# Fitting an antibody to ribosomal protein bS16

How can an antibody grip a surface that mixes charged side chains, a nonpolar proline ring and a glycine offering little but backbone? That is the problem posed by a short loop and its flanking helices on small ribosomal subunit protein bS16 from Anaerolineae. All structures and binding effects here come from computation, not observation.

Target: MVRIRLRRVGSRHQPHYRVVIADKESPRDGKFIEVVGHYNPRTEPSTIVFDEEKIYHWLDVGAQPSESVEKLFKIVKLDERYQRLKAGEPQETLLAEAEELYKTRVKDPSTTHIQA

Starting antibody Fv: VH: QVQLQQSDAELVKPGASVKISCKASGYTFTNYAMHWVKQKPEQGLEWIGYIIVQFDTIKYNEKFKGKATLTADKSSSTAYMQLNSLTSEDSAVYFCKMRPPDYWGQGTTLTVSS VL: DIVMTQSQKFMSTSLGNRVSVTCKASQNVRYRLAWFQQKPGQSPKTLIYSASNRFSGVPDRFTGSGSGTDFTLTINNVQSEDLAEYFCQQQYYMPATFGGGTKLEIK

Structure prediction before any mutation:
Amino acid sequence: MVRIRLRRVGSRHQPHYRVVIADKESPRDGKFIEVVGHYNPRTEPSTIVFDEEKIYHWLDVGAQPSESVEKLFKIVKLDERYQRLKAGEPQETLLAEAEELYKTRVKDPSTTHIQA
Amino acid sequence: QVQLQQSDAELVKPGASVKISCKASGYTFTNYAMHWVKQKPEQGLEWIGYIIVQFDTIKYNEKFKGKATLTADKSSSTAYMQLNSLTSEDSAVYFCKMRPPDYWGQGTTLTVSS
Amino acid sequence: DIVMTQSQKFMSTSLGNRVSVTCKASQNVRYRLAWFQQKPGQSPKTLIYSASNRFSGVPDRFTGSGSGTDFTLTINNVQSEDLAEYFCQQQYYMPATFGGGTKLEIK
Repeated sequence: MVRIRLRRVGSRHQPHYRVVIADKESPRDGKFIEVVGHYNPRTEPSTIVFDEEKIYHWLDVGAQPSESVEKLFKIVKLDERYQRLKAGEPQETLLAEAEELYKTRVKDPSTTHIQA
Repeated sequence: QVQLQQSDAELVKPGASVKISCKASGYTFTNYAMHWVKQKPEQGLEWIGYIIVQFDTIKYNEKFKGKATLTADKSSSTAYMQLNSLTSEDSAVYFCKMRPPDYWGQGTTLTVSS
Repeated sequence: DIVMTQSQKFMSTSLGNRVSVTCKASQNVRYRLAWFQQKPGQSPKTLIYSASNRFSGVPDRFTGSGSGTDFTLTINNVQSEDLAEYFCQQQYYMPATFGGGTKLEIK
């Protein structure tokens, strides 16, 4: 079973997070399959960026988001866009809407790129 | 079982308008995109656009903006496509199609003749 | 607009043979591709969605493969009822364009 969860990459006093795809059996801070997003809770508004194309694929194959990731999905309406994808909207349309939203949530330009 | 029942064939004069209907059953009408497709005998299939009632979404192929208008009536589970300012180039078979997965209506033949 | 090319407009085969219908996209459409069958005088019928998933009720002899730009519909053990035209459609970009079609004849 595959999960979508947060992986801390910042210090204890300045936590930043990557959103990662990981096997259910992997330790929280252990191996992961790939990075699909970035979360910085210290910005206003908080920085939330997802690679939605990758996330749609993982959701299609049954990946389970953690409670923390589900909350982030709701903040940026990724959960709604995924339901629209499943309802038959072309994927490019949804990705374009998401990209416009993410532009408004980026505080630090160095966090606009999702690293593989 | 999903069924899409389209209105009967139309014979109309150039310059008129026509409204083709697609009555849906067997699924929750508001929750899925209803697409429209044009088929001319020697030109294959062209995607026109879609409407989703639940998300208030209507999108058009740019080629058909101004030609086609998509609407829906939730209470009757019926989607509509109105075609305006008809010319002989609009003579075709028009399909509604529910996605996902793709279920097709039986088609409505439109003939525009002087 | 994404151009979907079915290079073989016509194909002829015999009962029991294996045939492959190809579809090429002008840009990467991921796995968002459907295959449809249209028999003379009928509306299209869905065979394959998401490049390789067989639609409910479609015989096992129909298989889809490929991703990105190159897609194939394979019909094994061709039957007389497979006389039809076959279309691909990419469902990633707007407008959701169709291939030009491939007519299958049975000798």

HC and LC mark the binder's heavy and light chains, each numbered sequentially. Every round is compared with the reference, the best design so far.

## Round 1: LC p.Ala96Leu

Q: Does LC p.Ala96Leu reduce binding to the target?

A: No, predicted binding increases greatly. In CDR-L3, alanine makes no steady contact, whereas leucine reaches target Pro90, plausibly burying its nonpolar ring. The gain comes even though HC His35 loses a hydrogen bond to the target's Gly88 backbone. This becomes the reference.

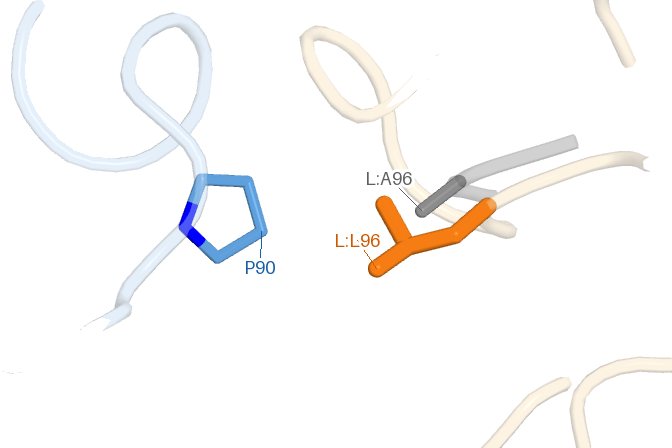
LC p.Ala96Leu beside Pro90, with the old side chain gray, the new one orange and the target blue. These views use one predicted model apiece and draw its polar contacts as dashes; the discussion ignores those that don't recur across predictions.

## Round 2: LC p.Tyr92Ser

Q: Can you tell me if LC p.Tyr92Ser compromises binding?

A: Yes, predicted binding is severely compromised. This CDR-L3 tyrosine lies against target Gln91 and Glu92, forming a backbone-to-backbone hydrogen bond with the latter. Serine yields no reliable docking, perhaps because it lacks the ring's broad surface.

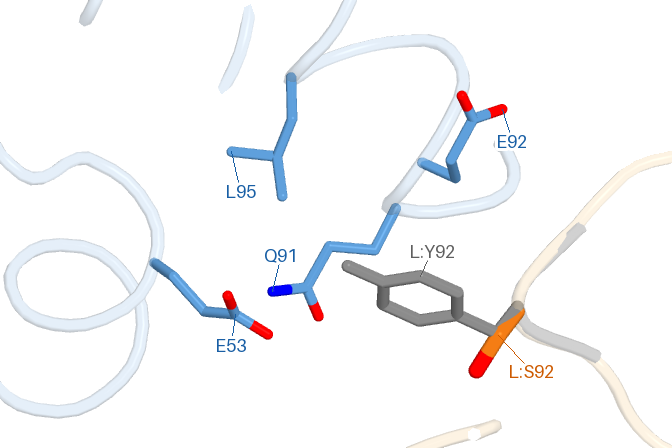
LC p.Tyr92Ser overlaid on the reference pose, near target Glu53, Gln91 and Glu92.

## Round 3: LC p.Tyr92Leu

Q: How does LC p.Tyr92Leu alter recognition of the target?

A: Predicted recognition worsens sharply, again without a dependable pose. Leucine offers nonpolar bulk but neither a flat ring nor a hydroxyl, so bulk alone seems insufficient against target Gln91 and Glu92.

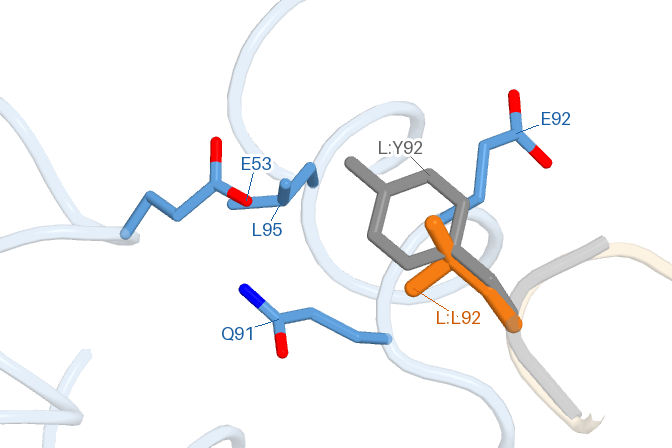
LC p.Tyr92Leu overlaid on the reference pose, near target Glu53, Gln91 and Glu92.

## Round 4: HC p.Tyr50Trp / LC p.Tyr92Trp

Q: Does HC p.Tyr50Trp / LC p.Tyr92Trp reduce binding?

A: Yes, predicted binding falls steeply, and placement becomes uncertain. HC Tyr50, in CDR-H2, hydrogen-bonds to target Glu89 and rests against Glu89 and Pro90. Tryptophan enlarges both rings and removes both hydroxyls, but neither swap can be blamed individually.

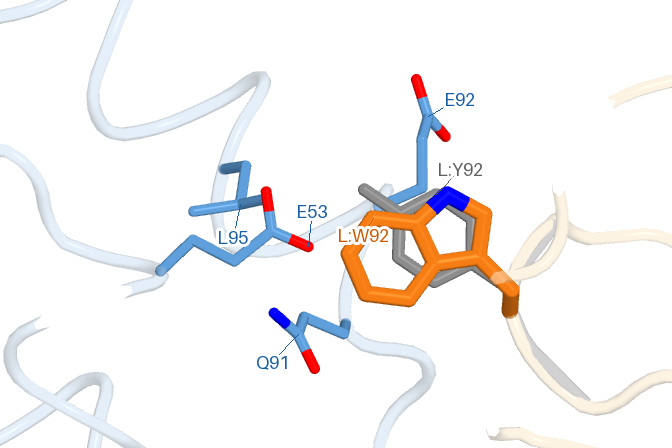
LC p.Tyr92Trp overlaid on the reference pose, near target Glu53, Gln91 and Glu92.

## Round 5: LC p.Gln91Ser/p.Tyr93Trp

Q: Is binding compromised by LC p.Gln91Ser/p.Tyr93Trp?

A: Yes, heavily, in the prediction. Within CDR-L3, serine only grazes the target, as glutamine does, and tryptophan keeps tyrosine's contact with target Glu92. HC Arg99 loses its hydrogen bond to target Gly88, which may contribute, though other contacts form.

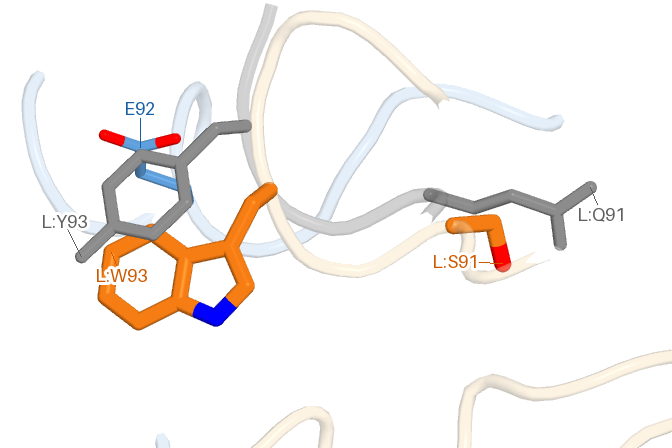
LC p.Gln91Ser/p.Tyr93Trp with target Glu92.

## Round 6: HC p.Thr57Ile / LC p.Met94Ala

Q: How does HC p.Thr57Ile / LC p.Met94Ala alter recognition?

A: Predicted recognition improves. In CDR-H2, threonine merely brushes target Glu89, while isoleucine settles against Arg84 and Glu89, possibly using their hydrocarbon stems. In CDR-L3, alanine gives up most of methionine's contact with target Pro90. The credit cannot be divided, and both swaps enter the reference.

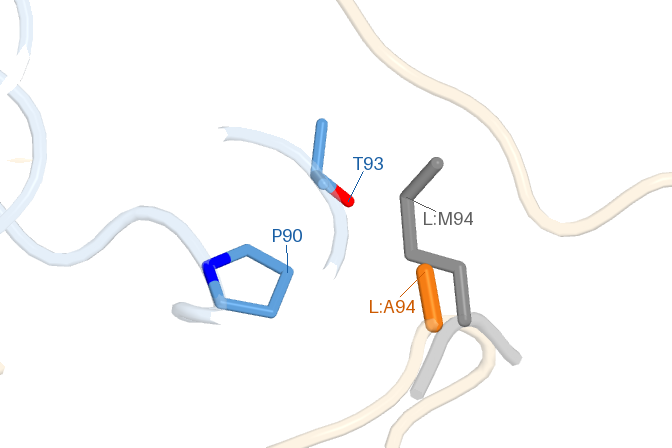
LC p.Met94Ala near target Pro90 and Thr93.

## Round 7: HC p.Asp102Glu

Q: Does HC p.Asp102Glu reduce binding?

A: No, predicted binding holds about level. Neither acid makes steady target contact from this CDR-H3 position, and a few contacts lost elsewhere have little apparent effect. The reference keeps aspartate.

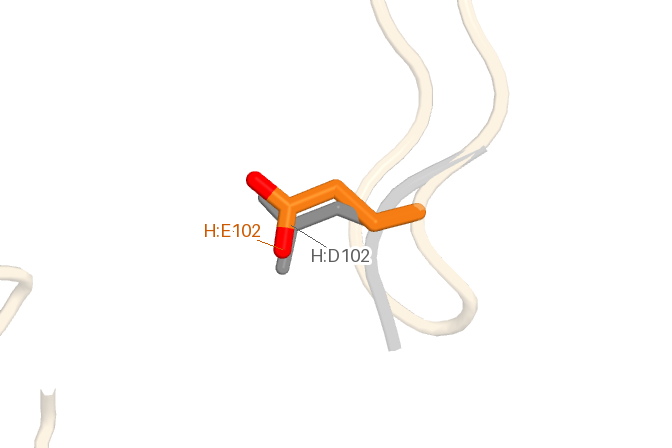
HC p.Asp102Glu, with no target residue close enough to draw.

## Round 8: HC p.Ile57Thr/p.Arg99Met

Q: Can you tell me if HC p.Ile57Thr/p.Arg99Met compromises binding?

A: Yes, predicted binding suffers badly, with no convincing pose. The swaps remove isoleucine's packing on target Arg84 and Glu89, and the CDR-H3 arginine's hydrogen bond to the Gly88 backbone, which methionine cannot donate. Earlier designs dock with threonine, so suspicion falls on losing arginine, though that is not tested alone.

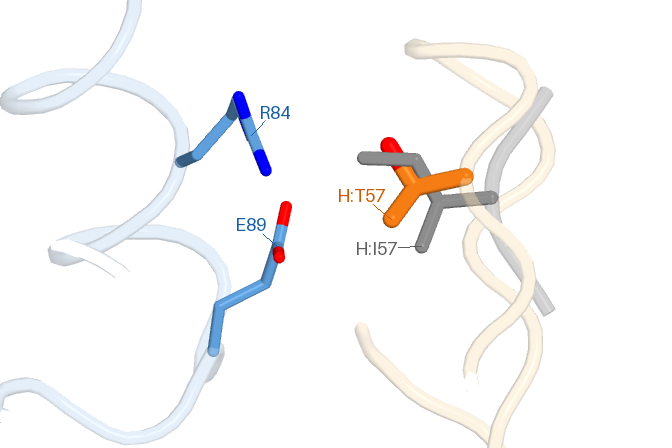
HC p.Ile57Thr near target Arg84 and Glu89.

## Round 9: LC p.Arg30Asn

Q: How does LC p.Arg30Asn alter recognition?

A: Predicted recognition worsens greatly. The CDR-L1 arginine's salt bridge with target Glu53 becomes a hydrogen bond from neutral asparagine. Charge pairing here appears important, since a salt bridge gained between LC Arg32 and target Asp60 fails to compensate.

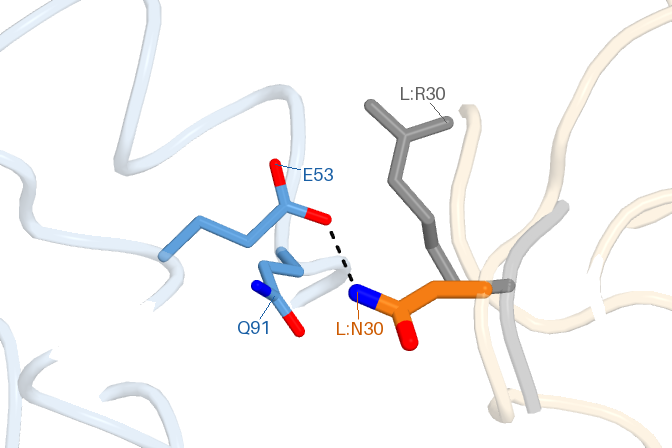
LC p.Arg30Asn near target Glu53 and Gln91.

## Round 10: LC p.Tyr92Asn

Q: Does LC p.Tyr92Asn reduce binding?

A: Yes, predicted binding drops sharply. Asparagine preserves the backbone bond with target Glu92, but loses the packing on Gln91 and Glu92 and tyrosine's hydrogen bond to Glu53. Alongside serine and leucine, this suggests that tyrosine's particular combination of ring and hydroxyl matters.

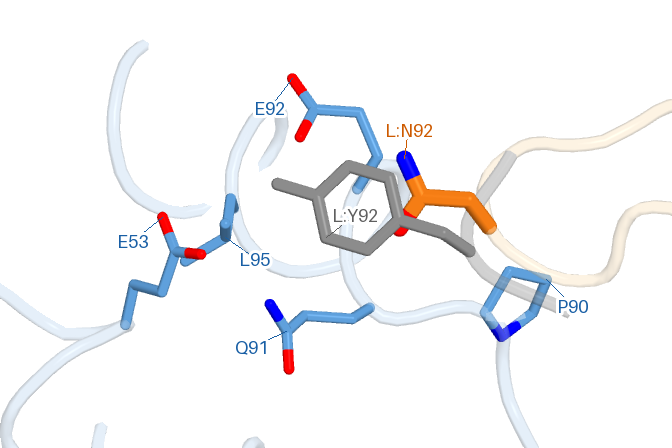
LC p.Tyr92Asn near target Glu53, Gln91 and Glu92.

## Round 11: HC p.Ile52Asn

Q: Is binding compromised by HC p.Ile52Asn?

A: No, predicted binding strengthens. In CDR-H2, isoleucine leans on target Ala87 and Glu89, whereas asparagine hydrogen-bonds to Glu89. An amide donor probably suits that carboxylate better than hydrocarbon does. HC Phe55 also gains contact with target Glu80, while some other packing is lost. This becomes the reference.

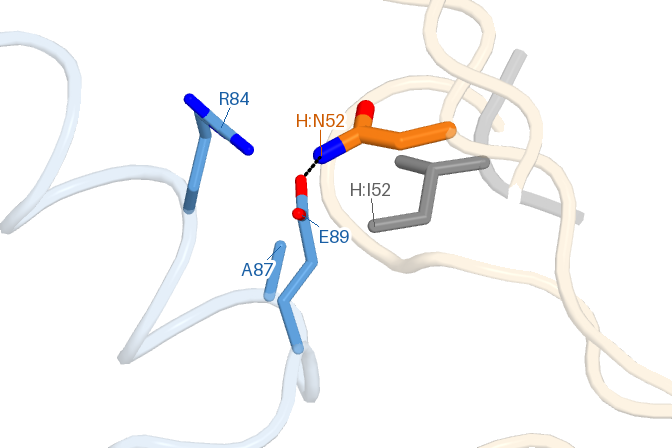
HC p.Ile52Asn near target Arg84, Ala87 and Glu89.

## Round 12: LC p.Arg32Asn

Q: How does LC p.Arg32Asn alter recognition?

A: Predicted recognition is essentially unchanged. This CDR-L1 arginine hydrogen-bonds to target Gln91, while the shorter asparagine makes no lasting contact, so the bond seems dispensable. The reference keeps arginine.

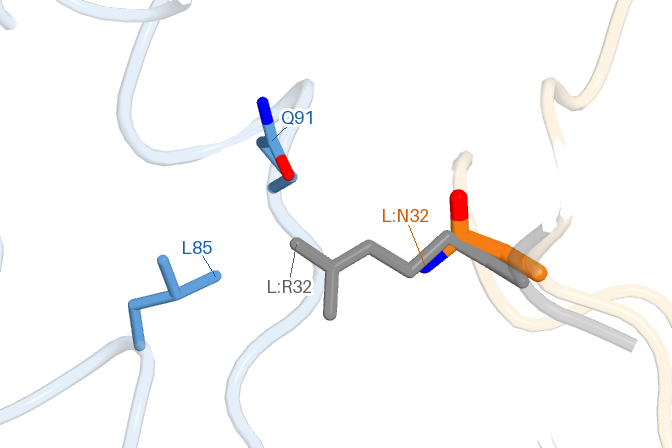
LC p.Arg32Asn near target Leu85 and Gln91.

## Round 13: HC p.His35Lys

Q: Does HC p.His35Lys reduce binding?

A: Yes, predicted binding is much weaker. Lysine retains the CDR-H1 histidine's hydrogen bond to the target's Gly88 backbone and adds packing there, but HC Arg99 loses its own bond to Gly88. Two positive side chains may be competing for one carbonyl.

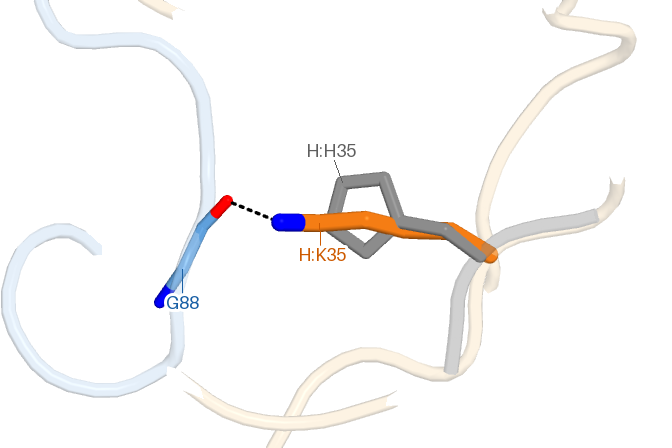
HC p.His35Lys beside target Gly88.

## Round 14: LC p.Ala94Lys

Q: Can you tell me if LC p.Ala94Lys compromises binding?

A: Yes, predicted binding weakens. Lysine presses on target Pro90, which alanine only skims. HC His35 switches its hydrogen bond from target Gly88 to Ala87, and HC Ala33 loses its backbone bond with Ala87. The long side chain may nudge the target loop out of register.

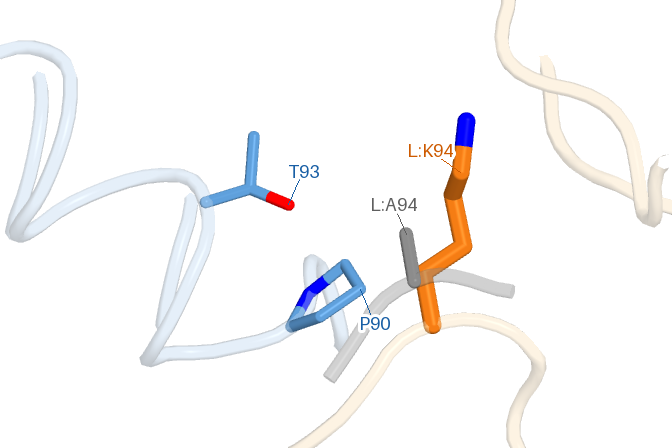
LC p.Ala94Lys near target Pro90 and Thr93.

## Round 15: HC p.Tyr50Asp

Q: How does HC p.Tyr50Asp alter recognition?

A: Predicted recognition worsens drastically, leaving no trustworthy pose. Aspartate removes the ring covering target Pro90 and replaces a hydrogen-bond donor to Glu89 with a negative charge that probably repels it.

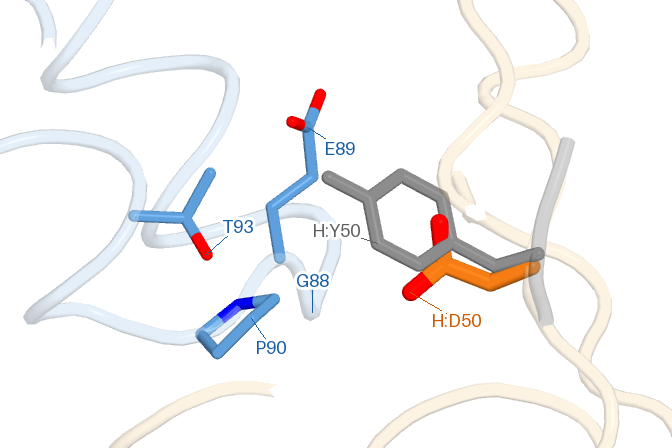
HC p.Tyr50Asp overlaid on the reference pose, near target Gly88, Glu89 and Pro90.

## Round 16: HC p.Tyr50Ile / LC p.Leu96Phe

Q: Does HC p.Tyr50Ile / LC p.Leu96Phe reduce binding?

A: Yes, predicted binding falls greatly, and docking is unresolved. Isoleucine cannot supply tyrosine's hydrogen bond to target Glu89, and phenylalanine may crowd Pro90 where leucine fits. Either swap could be responsible.

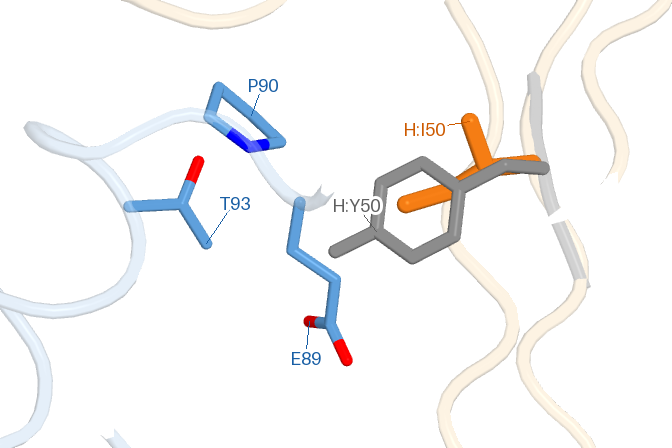
HC p.Tyr50Ile overlaid on the reference pose, near target Glu89, Pro90 and Thr93.

## What this target wants

The best design is that of round 11, carrying HC p.Ile52Asn/p.Thr57Ile and LC p.Met94Ala/p.Ala96Leu. It has a confidently modelled interface and far better predicted binding than the start.

Final Fv: VH: QVQLQQSDAELVKPGASVKISCKASGYTFTNYAMHWVKQKPEQGLEWIGYINVQFDIIKYNEKFKGKATLTADKSSSTAYMQLNSLTSEDSAVYFCKMRPPDYWGQGTTLTVSS VL: DIVMTQSQKFMSTSLGNRVSVTCKASQNVRYRLAWFQQKPGQSPKTLIYSASNRFSGVPDRFTGSGSGTDFTLTINNVQSEDLAEYFCQQQYYAPLTFGGGTKLEIK

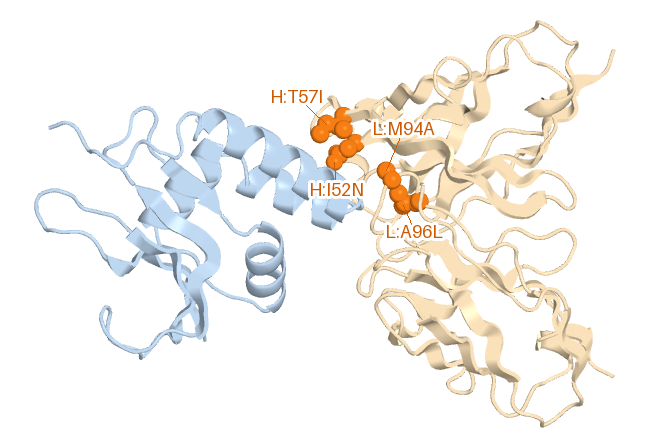
The final complex, with the target pale blue, the binder pale orange and changed side chains as orange spheres.

The predictions favor surrounding the target's Ala87–Pro90 stretch with matched chemistry: HC Ala33 pairing with the Ala87 backbone, HC His35 and HC Arg99 bonding to the Gly88 backbone, HC Tyr50 and HC Asn52 donating to Glu89, and aliphatic LC Leu96 against Pro90. On the flanks, they favor tyrosine at LC 92 over target Gln91 and Glu92, and a positive charge at LC 30 facing target Glu53. Nonpolar HC Ile57, on target Arg84, and small LC Ala94 are favored as a pair.

They disfavor replacing HC Tyr50 or LC Tyr92, neutralising LC Arg30, or placing lysine at HC 35 or LC 94, where extra contact comes at the expense of existing hydrogen bonds to the target's backbone.